# Side-chain swaps in a minibinder against bacterial dUTP diphosphatase

The starting design is a 67-residue helical minibinder that sits against a bacterial dUTP diphosphatase through its first two helices.

Target sequence: MKIRIKYFNKDLPKITKIEKGDWIDLRAAKTMELKKDEFTLIPLGIGMELPNNFEAHVVPRSSTFKNYGIIQTNSMGVVDESYKGDNDQWFFPAYALRDSKIEFGERICQFRIMEKMPKIEFIEVDQLGNEDRGGHGSTGTK

Starting binder: DQQRPLEIMRKYIKKNRDEILAMSDEERKSVFRALAHWLKQNGASLEDAEKMAKMTVEERKEFIKSF

Structure prediction before any mutation:
């Protein structure tokens, strides 16, 4: 799969191939002073043309809160295939729980790409008609 | 409440007003596109988010100046 990527800052280190795991690190494209109890948008310096029927999920790294005292507003960013314009830069929306600083180029979040959920139709039934998982709950004595 | 994300956005713009006004037209558009995207994901109405996404160059400047 080939993905067209734009860098909004030419000095930003290039995204490298994944050696292990499914997540790719993203970097702050600007040095930021963070103040406790404030919302900010941290530019990630990139934009992508995702393939049709794919979306990207952006989350913090395991170290993000420890290193920077920030949490991501609404927990996960979703970048869908429509967010592909020359001015559709990715940002990390952060809320700061303490004063801290992020330096240009530091890795602050990560993403993976996933195929969108297939179209589904729910068919309502009164019973699923299957045995209960685990065996113990199927005794019905409780 | 659909107004809470707008209040948060307004605080962000107010804090960063002078920096955003000093941006190039393209960089400022990128900030407004990101705010629109964030609004959609954080419970603002589609109408409010689309309004941010579709501003012209002059509308973005006037919006920021109003803060």
């Amino acid at each position: 799969m080939k993905i067209r990527i734009k860098y909004f800052n030419k000095d930003l280190p290039k995204i490298t191939k994944i050696e292990k795991g499914d997540w790719i690190d993203l970097r702050a494209a600007k040095t930021m002073e963070l103040k406790k109890d404030e919302f900010t948008l941290i530019p990630l310096g990139i934009g992508m043309e995702l393939p049709n029927n794919f979306e990207a999920h952006v989350v913090p790294r395991s170290s993000t809160f420890k290193n920077y005292g920030i949490i991501q507003t609404n927990s996960m960013g979703v970048v869908d295939e429509s967010y592909k314009g020359d001015n559709d830069q990715w940002f990390f929306p952060a809320y700061a729980l303490r004063d801290s600083k992020i330096e240009f180029g530091e890795r602050i979040c990560q993403f993976r790409i996933m195929e969108k959920m297939p179209k589904i139709e729910f068919i309502e039934v009164d019973q699923l008609g299957n045995e209960d998982r685990g065996g113990h709950g199927s005794t019905g004595t409780k | 409440d659909q107004q809470r994300p707008l209040e948060i956005m307004r605080k962000y713009i107010k804090k960063n007003r002078d920096e955003i006004l000093a941006m190039s037209d393209e960089e400022r558009k990128s900030v407004f596109r990101a705010l629109a995207h964030w609004l959609k994901q954080n419970g603002a109405s589609l109408e409010d988010a689309e309004k941010m996404a579709k501003m012209t160059v002059e509308e973005r400047k006037e919006f920021i100046k109003s803060f």

On helix 1, I8 and Y12 lie against the target strand carrying F39, while K15 and E19 form salt bridges with target E38 and K30. Helix 2 runs from the target's N87–Q89 loop, across its F91 and L41, to its T73, N74 and V78. All structures and binding effects described here come from computation rather than experiment. Each mutant is made from the incumbent, the best design so far, and judged against it.

## K29N/L35Y

This mutant brings a large predicted loss. In the incumbent, helix 2 residues K29 and L35 rest on target N87 and L41, respectively. The mutant cannot be placed reliably on the target, so crowding by the larger tyrosine is only a possibility.

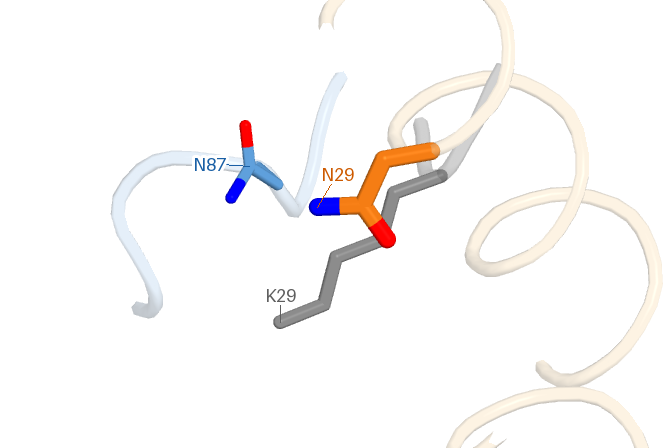
K29N near target N87, with the old side chain gray, the new one orange and the target blue. The close-ups each come from a single predicted structure, whose polar contacts are dashed; the description keeps to bonds found in a majority of the models.

## V31Y/H37L

The pair yields a predicted gain and becomes the incumbent. On helix 2, V31 only grazes target F91, whereas tyrosine packs against it. L37 gives up histidine's hydrogen bond to the target V78 backbone but stays against target Y83. Better nonpolar contact with these aromatic rings may outweigh the lost bond, though neither swap can be credited alone.

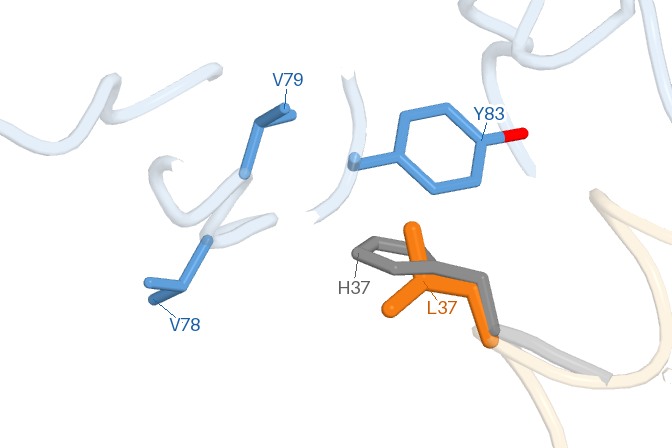
H37L beside target V78, V79 and Y83.

## E26D

Predicted binding is essentially unchanged, and E26 stays. Either acid merely brushes target N87, suggesting that side-chain length matters little at this edge of helix 2.

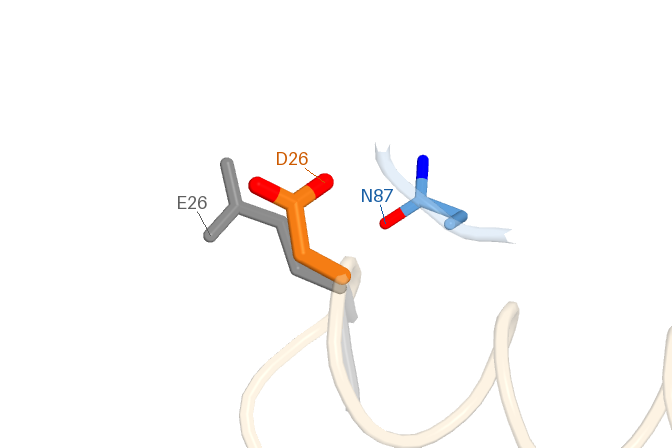
E26D beside target N87.

## R33E/N42P

A large predicted loss follows, with no dependable model of the complex. Binder R33 had formed a salt bridge with target D88, and binder N42 had rested on target N74. Glutamate could repel D88 and proline could distort helix 2; either might be responsible.

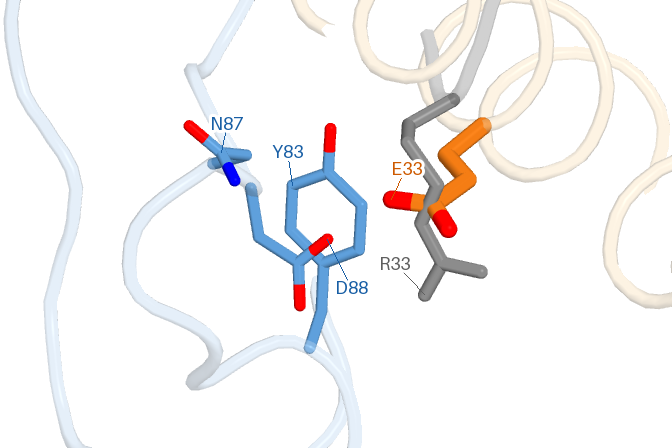
R33E with target Y83, N87 and D88.

## I20F/K51R/F63Y

These swaps give a predicted gain and are carried forward. They lie on helices 1, 3 and 4, and none touches the target steadily before or after. Binder Y12 does acquire a hydrogen bond to the target L41 backbone. A subtle repositioning of the helices is plausible, but direct contacts at the swapped sites do not explain the result.

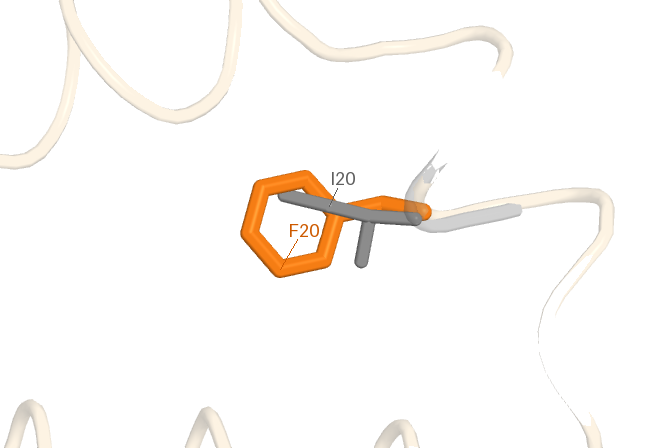
I20F, with no target residue close enough to be drawn.

## E26M/S30P

The outcome is a predicted loss. M26 packs on target N87, which glutamate only skimmed, and P30 meets target N87 and F91, but serine's hydrogen bond to target Q89 disappears. Farther away, binder Y12 loses its backbone bond, and binder Q41 and N42 lose contacts with target N74. Proline may disturb the seating of helix 2.

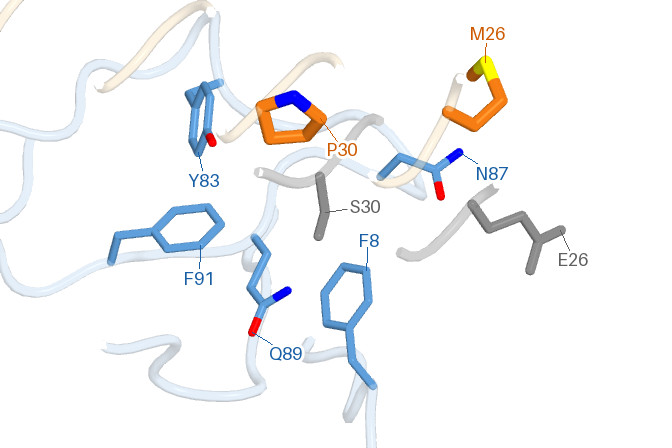
S30P and E26M among target Y83, N87, Q89 and F91.

## Q41I

This single swap causes a large predicted loss. Q41, late in helix 2, hydrogen-bonds to target N74 through a backbone contact and to the backbone of target V78. Isoleucine only packs on N74, and binder N42 loses its contact there. Although binder Y31 now reaches target L41, this site appears to need glutamine's long, polar side chain.

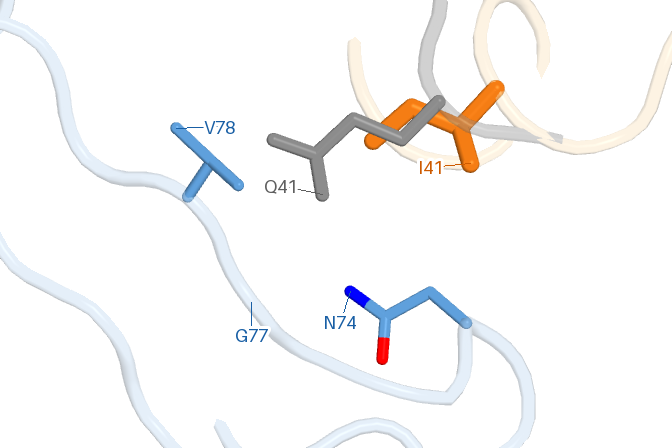
Q41I beside target N74, G77 and V78.

## E19W/K29A/Y31L

Together these produce a large predicted loss. They replace the binder residues that pair with target K30, lean on target N87 and pack against target F91, respectively. No trustworthy bound arrangement emerges, so the damage cannot be apportioned.

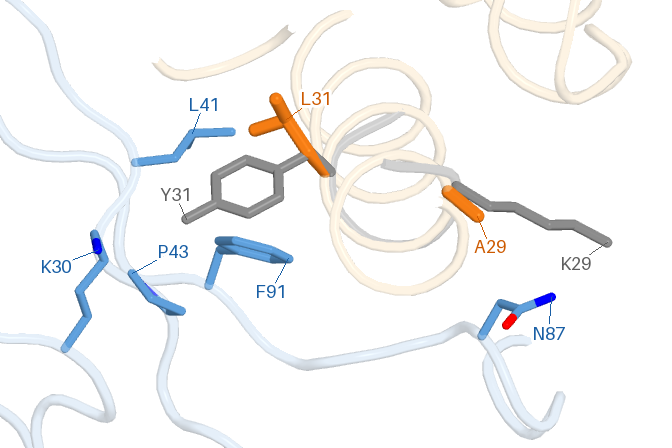
Y31L and K29A with target K30, L41, P43, N87 and F91.

## E19Q/K29E/L35K

Here the predicted loss is large. Neutral Q19 gives up the salt bridge to target K30, K35 hardly reaches the target L41 that leucine covered, and binder N42 leaves target N74. E29 adds a hydrogen bond to target N87 and binder M9 meets target F39, but these apparently cannot offset a broken ion pair and a charge beside a nonpolar patch.

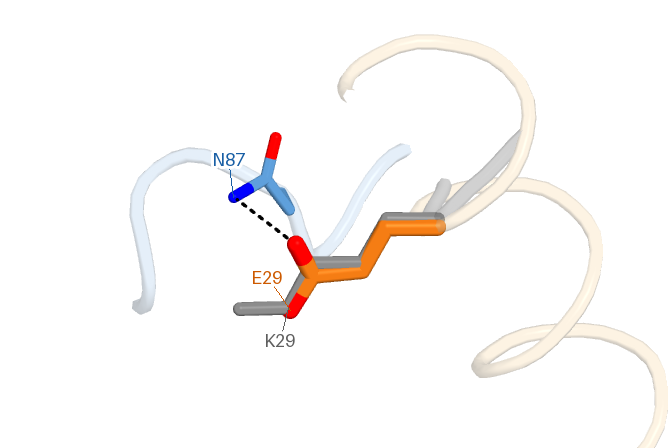
K29E beside target N87.

## L37I

Exchanging these isomers leads to a predicted loss. Both pack on target Y83, and binder Y31 gains contact with target L41. However, binder Q41 trades its backbone-mediated bonds with target N74 and V78 for a different bond to N74, and binder N42 loses that residue. Isoleucine's branching close to the main chain may shift this end of helix 2.

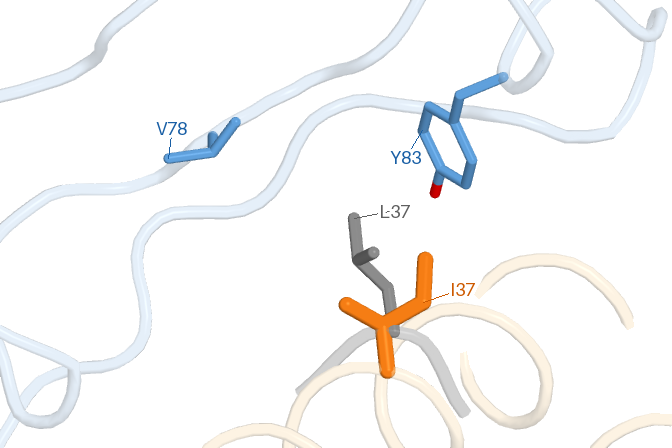
L37I with target V78 and Y83.

## N42T

Threonine delivers a predicted gain and joins the incumbent. Like asparagine, it rests on target N74, so the differences lie nearby: binder W38 now packs on target T73 and N74, and binder Y31 on target L41. Binder Q41 loses its backbone bond with N74 but still hydrogen-bonds to that residue. The compact threonine may let helix 2 settle more closely.

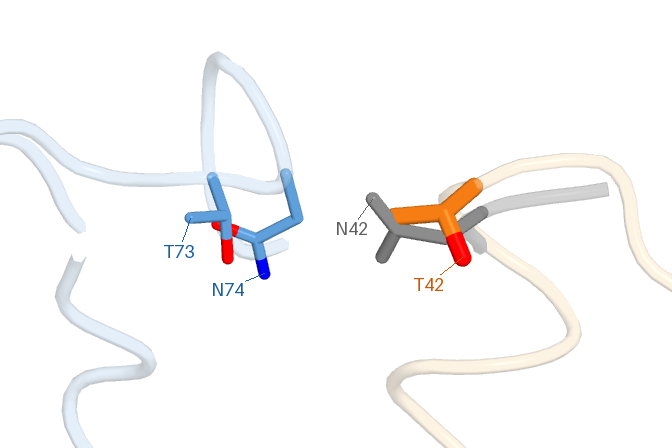
N42T beside target T73 and N74.

## E19Q/Y31L/Q41V

The triple mutant suffers a large predicted loss. Q19 drops the salt bridge to target K30, and L31 scarcely touches the target L41 and F91 that tyrosine covered. V41 packs on target N74 without glutamine's hydrogen bonds, echoing Q41I. Binder S30 also switches its bond from target Q89 to the N87 backbone.

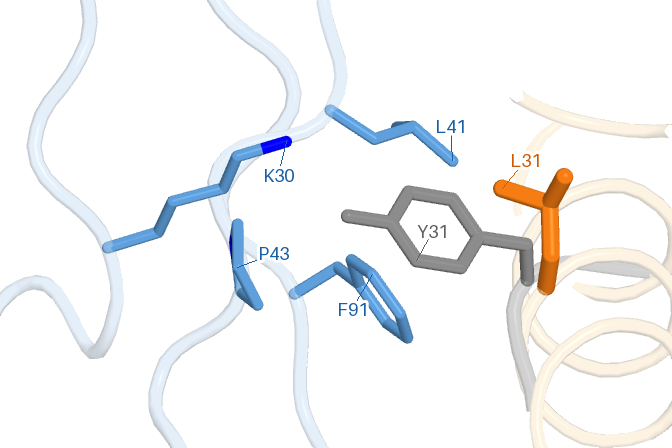
Y31L with target K30, L41, P43 and F91.

## E26S/R33Y/W38I

A large loss is predicted for this combination. S26 remains marginal to target N87, while Y33 exchanges the salt bridge with target D88 for packing on target Y83. I38 retains target N74 and P93 but loses tryptophan's contact with F39 and its packing and hydrogen bond at T73. Binder Q41 also releases the target V78 backbone. New contacts from binder S30 and L35 seem poor compensation.

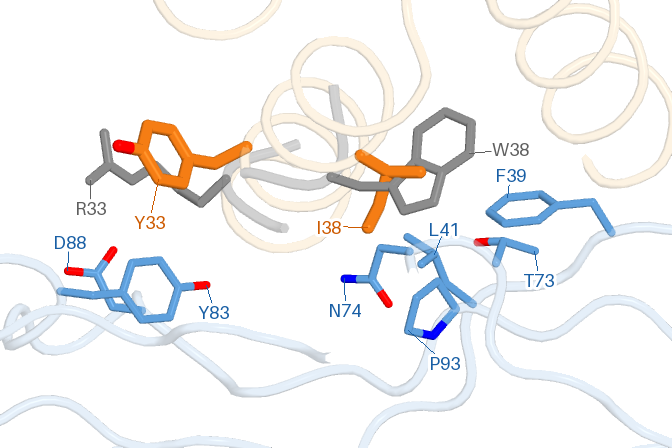
W38I and R33Y with target F39, T73, N74, Y83, D88 and P93.

## E26D in the T42 background

The swap is again neutral in prediction and is not retained. Aspartate now packs on target N87, which glutamate only grazes, but this peripheral contact seems to add little.

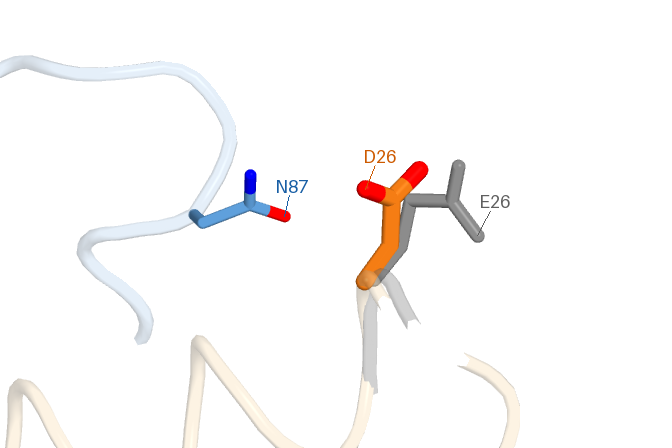
E26D next to target N87.

## K15N

Predicted binding holds about level, and the incumbent keeps K15. Asparagine forfeits lysine's packing and salt bridge with target E38. This helix 1 ion pair appears dispensable, perhaps because water competes for both charges.

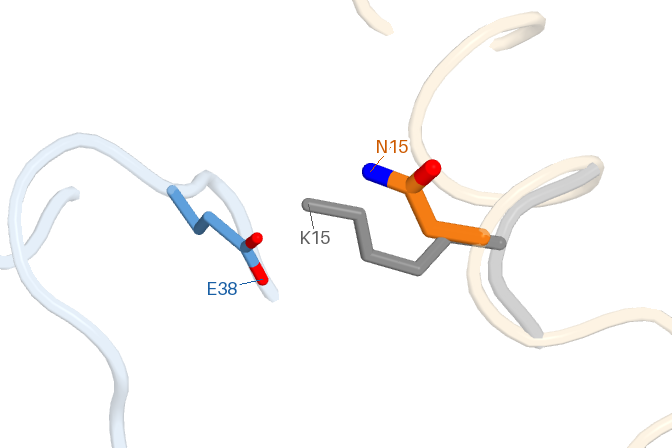
K15N beside target E38.

## Y12L/T42V

These swaps amount to a predicted loss. L12 keeps target F39 and T40 but loses tyrosine's packing and backbone hydrogen bond at target L41. V42 still meets target N74, although binder W38 no longer packs on target T73. Each swap removes a hydroxyl, and their separate costs are unresolved.

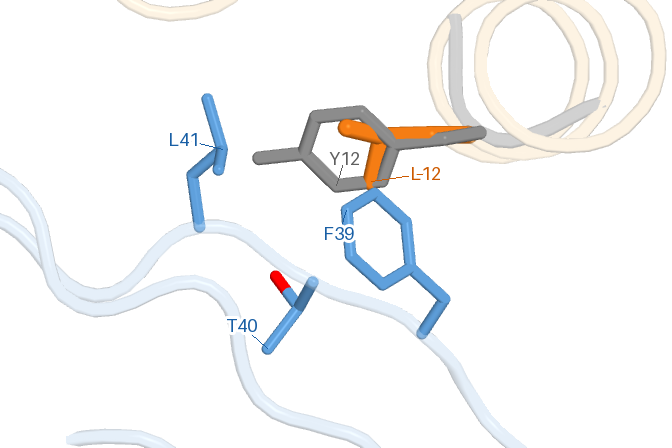
Y12L against target F39, T40 and L41.

## E19A/S30L/W38Q

The result is a large predicted loss, and no credible docked structure is found. The swaps remove the acid facing target K30, the hydroxyl bonded to target Q89 and the indole spanning target F39, T73, N74 and P93. Losing that broad ring is a plausible cause, but it is not isolated.

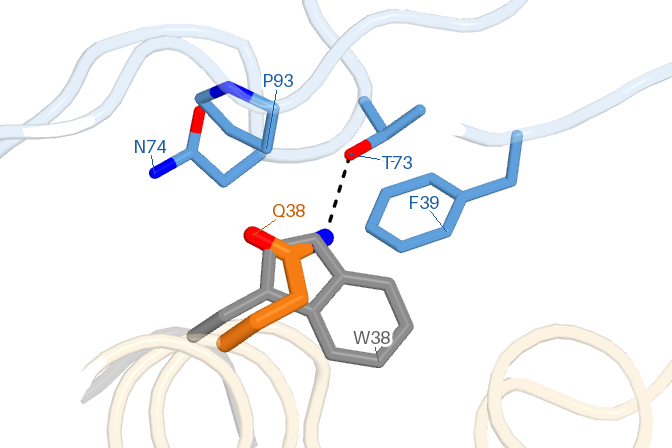
W38Q among target F39, T73, N74 and P93.

## Y31H/L35T

This pair registers a predicted loss. H31 keeps target F91 but not target L41, which T35 also barely reaches. Binder M9 moves onto target F39 and L41, and binder A34 gains a backbone hydrogen bond to target Y83. Even so, smaller, more polar residues seem to cover the L41 patch less well.

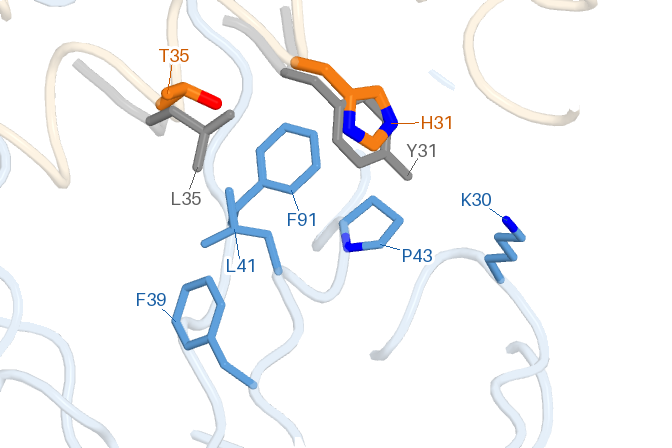
Y31H and L35T with target F39, L41, P43 and F91.

## Y31V/L37Q/A49V

The prediction is a loss. V31 touches target F91 but falls short of target L41, Q37 sets a polar amide against target Y83 in place of leucine, and helix 3 position 49 has no steady target contact either way. Binder S30 trades target Q89 for the N87 backbone, and binder R33 adds packing on target D88. Reduced nonpolar coverage is a likely explanation.

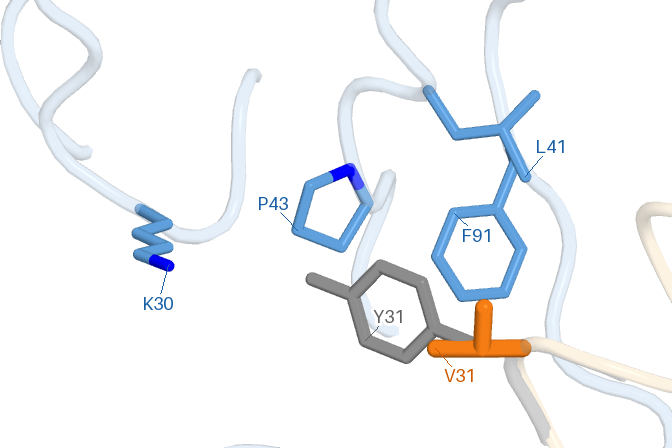
Y31V with target K30, L41, P43 and F91.

## What the target wants from a binder

The best design carries I20F/V31Y/H37L/N42T/K51R/F63Y. It shows a large predicted gain over the start, and its interface is modelled with confidence.

Final binder: DQQRPLEIMRKYIKKNRDEFLAMSDEERKSYFRALALWLKQTGASLEDAERMAKMTVEERKEYIKSF

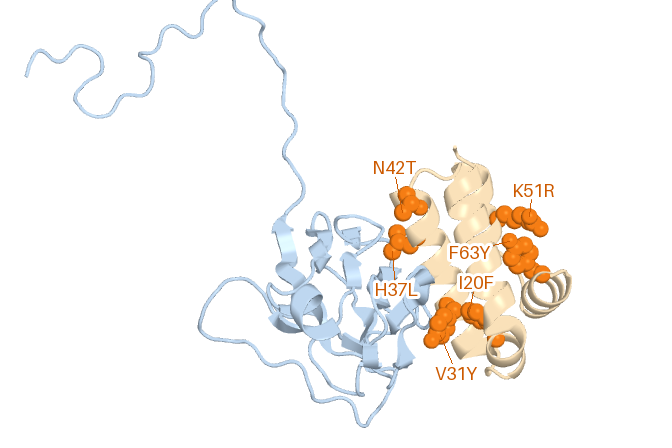
The final complex, with the target pale blue, the binder pale orange and side chains that differ from the start as orange spheres.

The predictions favor broad aromatic and aliphatic coverage of target F39, L41, F91 and P93, supplied by binder Y12, Y31 and W38 with I8, A34 and L35. Single swaps give the clearest preferences: leucine over isoleucine at binder position 37 against target Y83, glutamine at 41 for hydrogen bonds to target N74 and the V78 backbone, and threonine over asparagine at 42.

Around this core, the predictions favor keeping binder E19 opposite target K30, R33 opposite target D88 and S30 within bonding reach of target Q89, although these were only changed alongside other residues. Binder positions 15 and 26 tolerate the single swaps tried. The changes to avoid, on the same computed evidence, are proline in helix 2, branched nonpolar residues at 41, smaller replacements for the interface aromatics, and polar or charged residues at 35.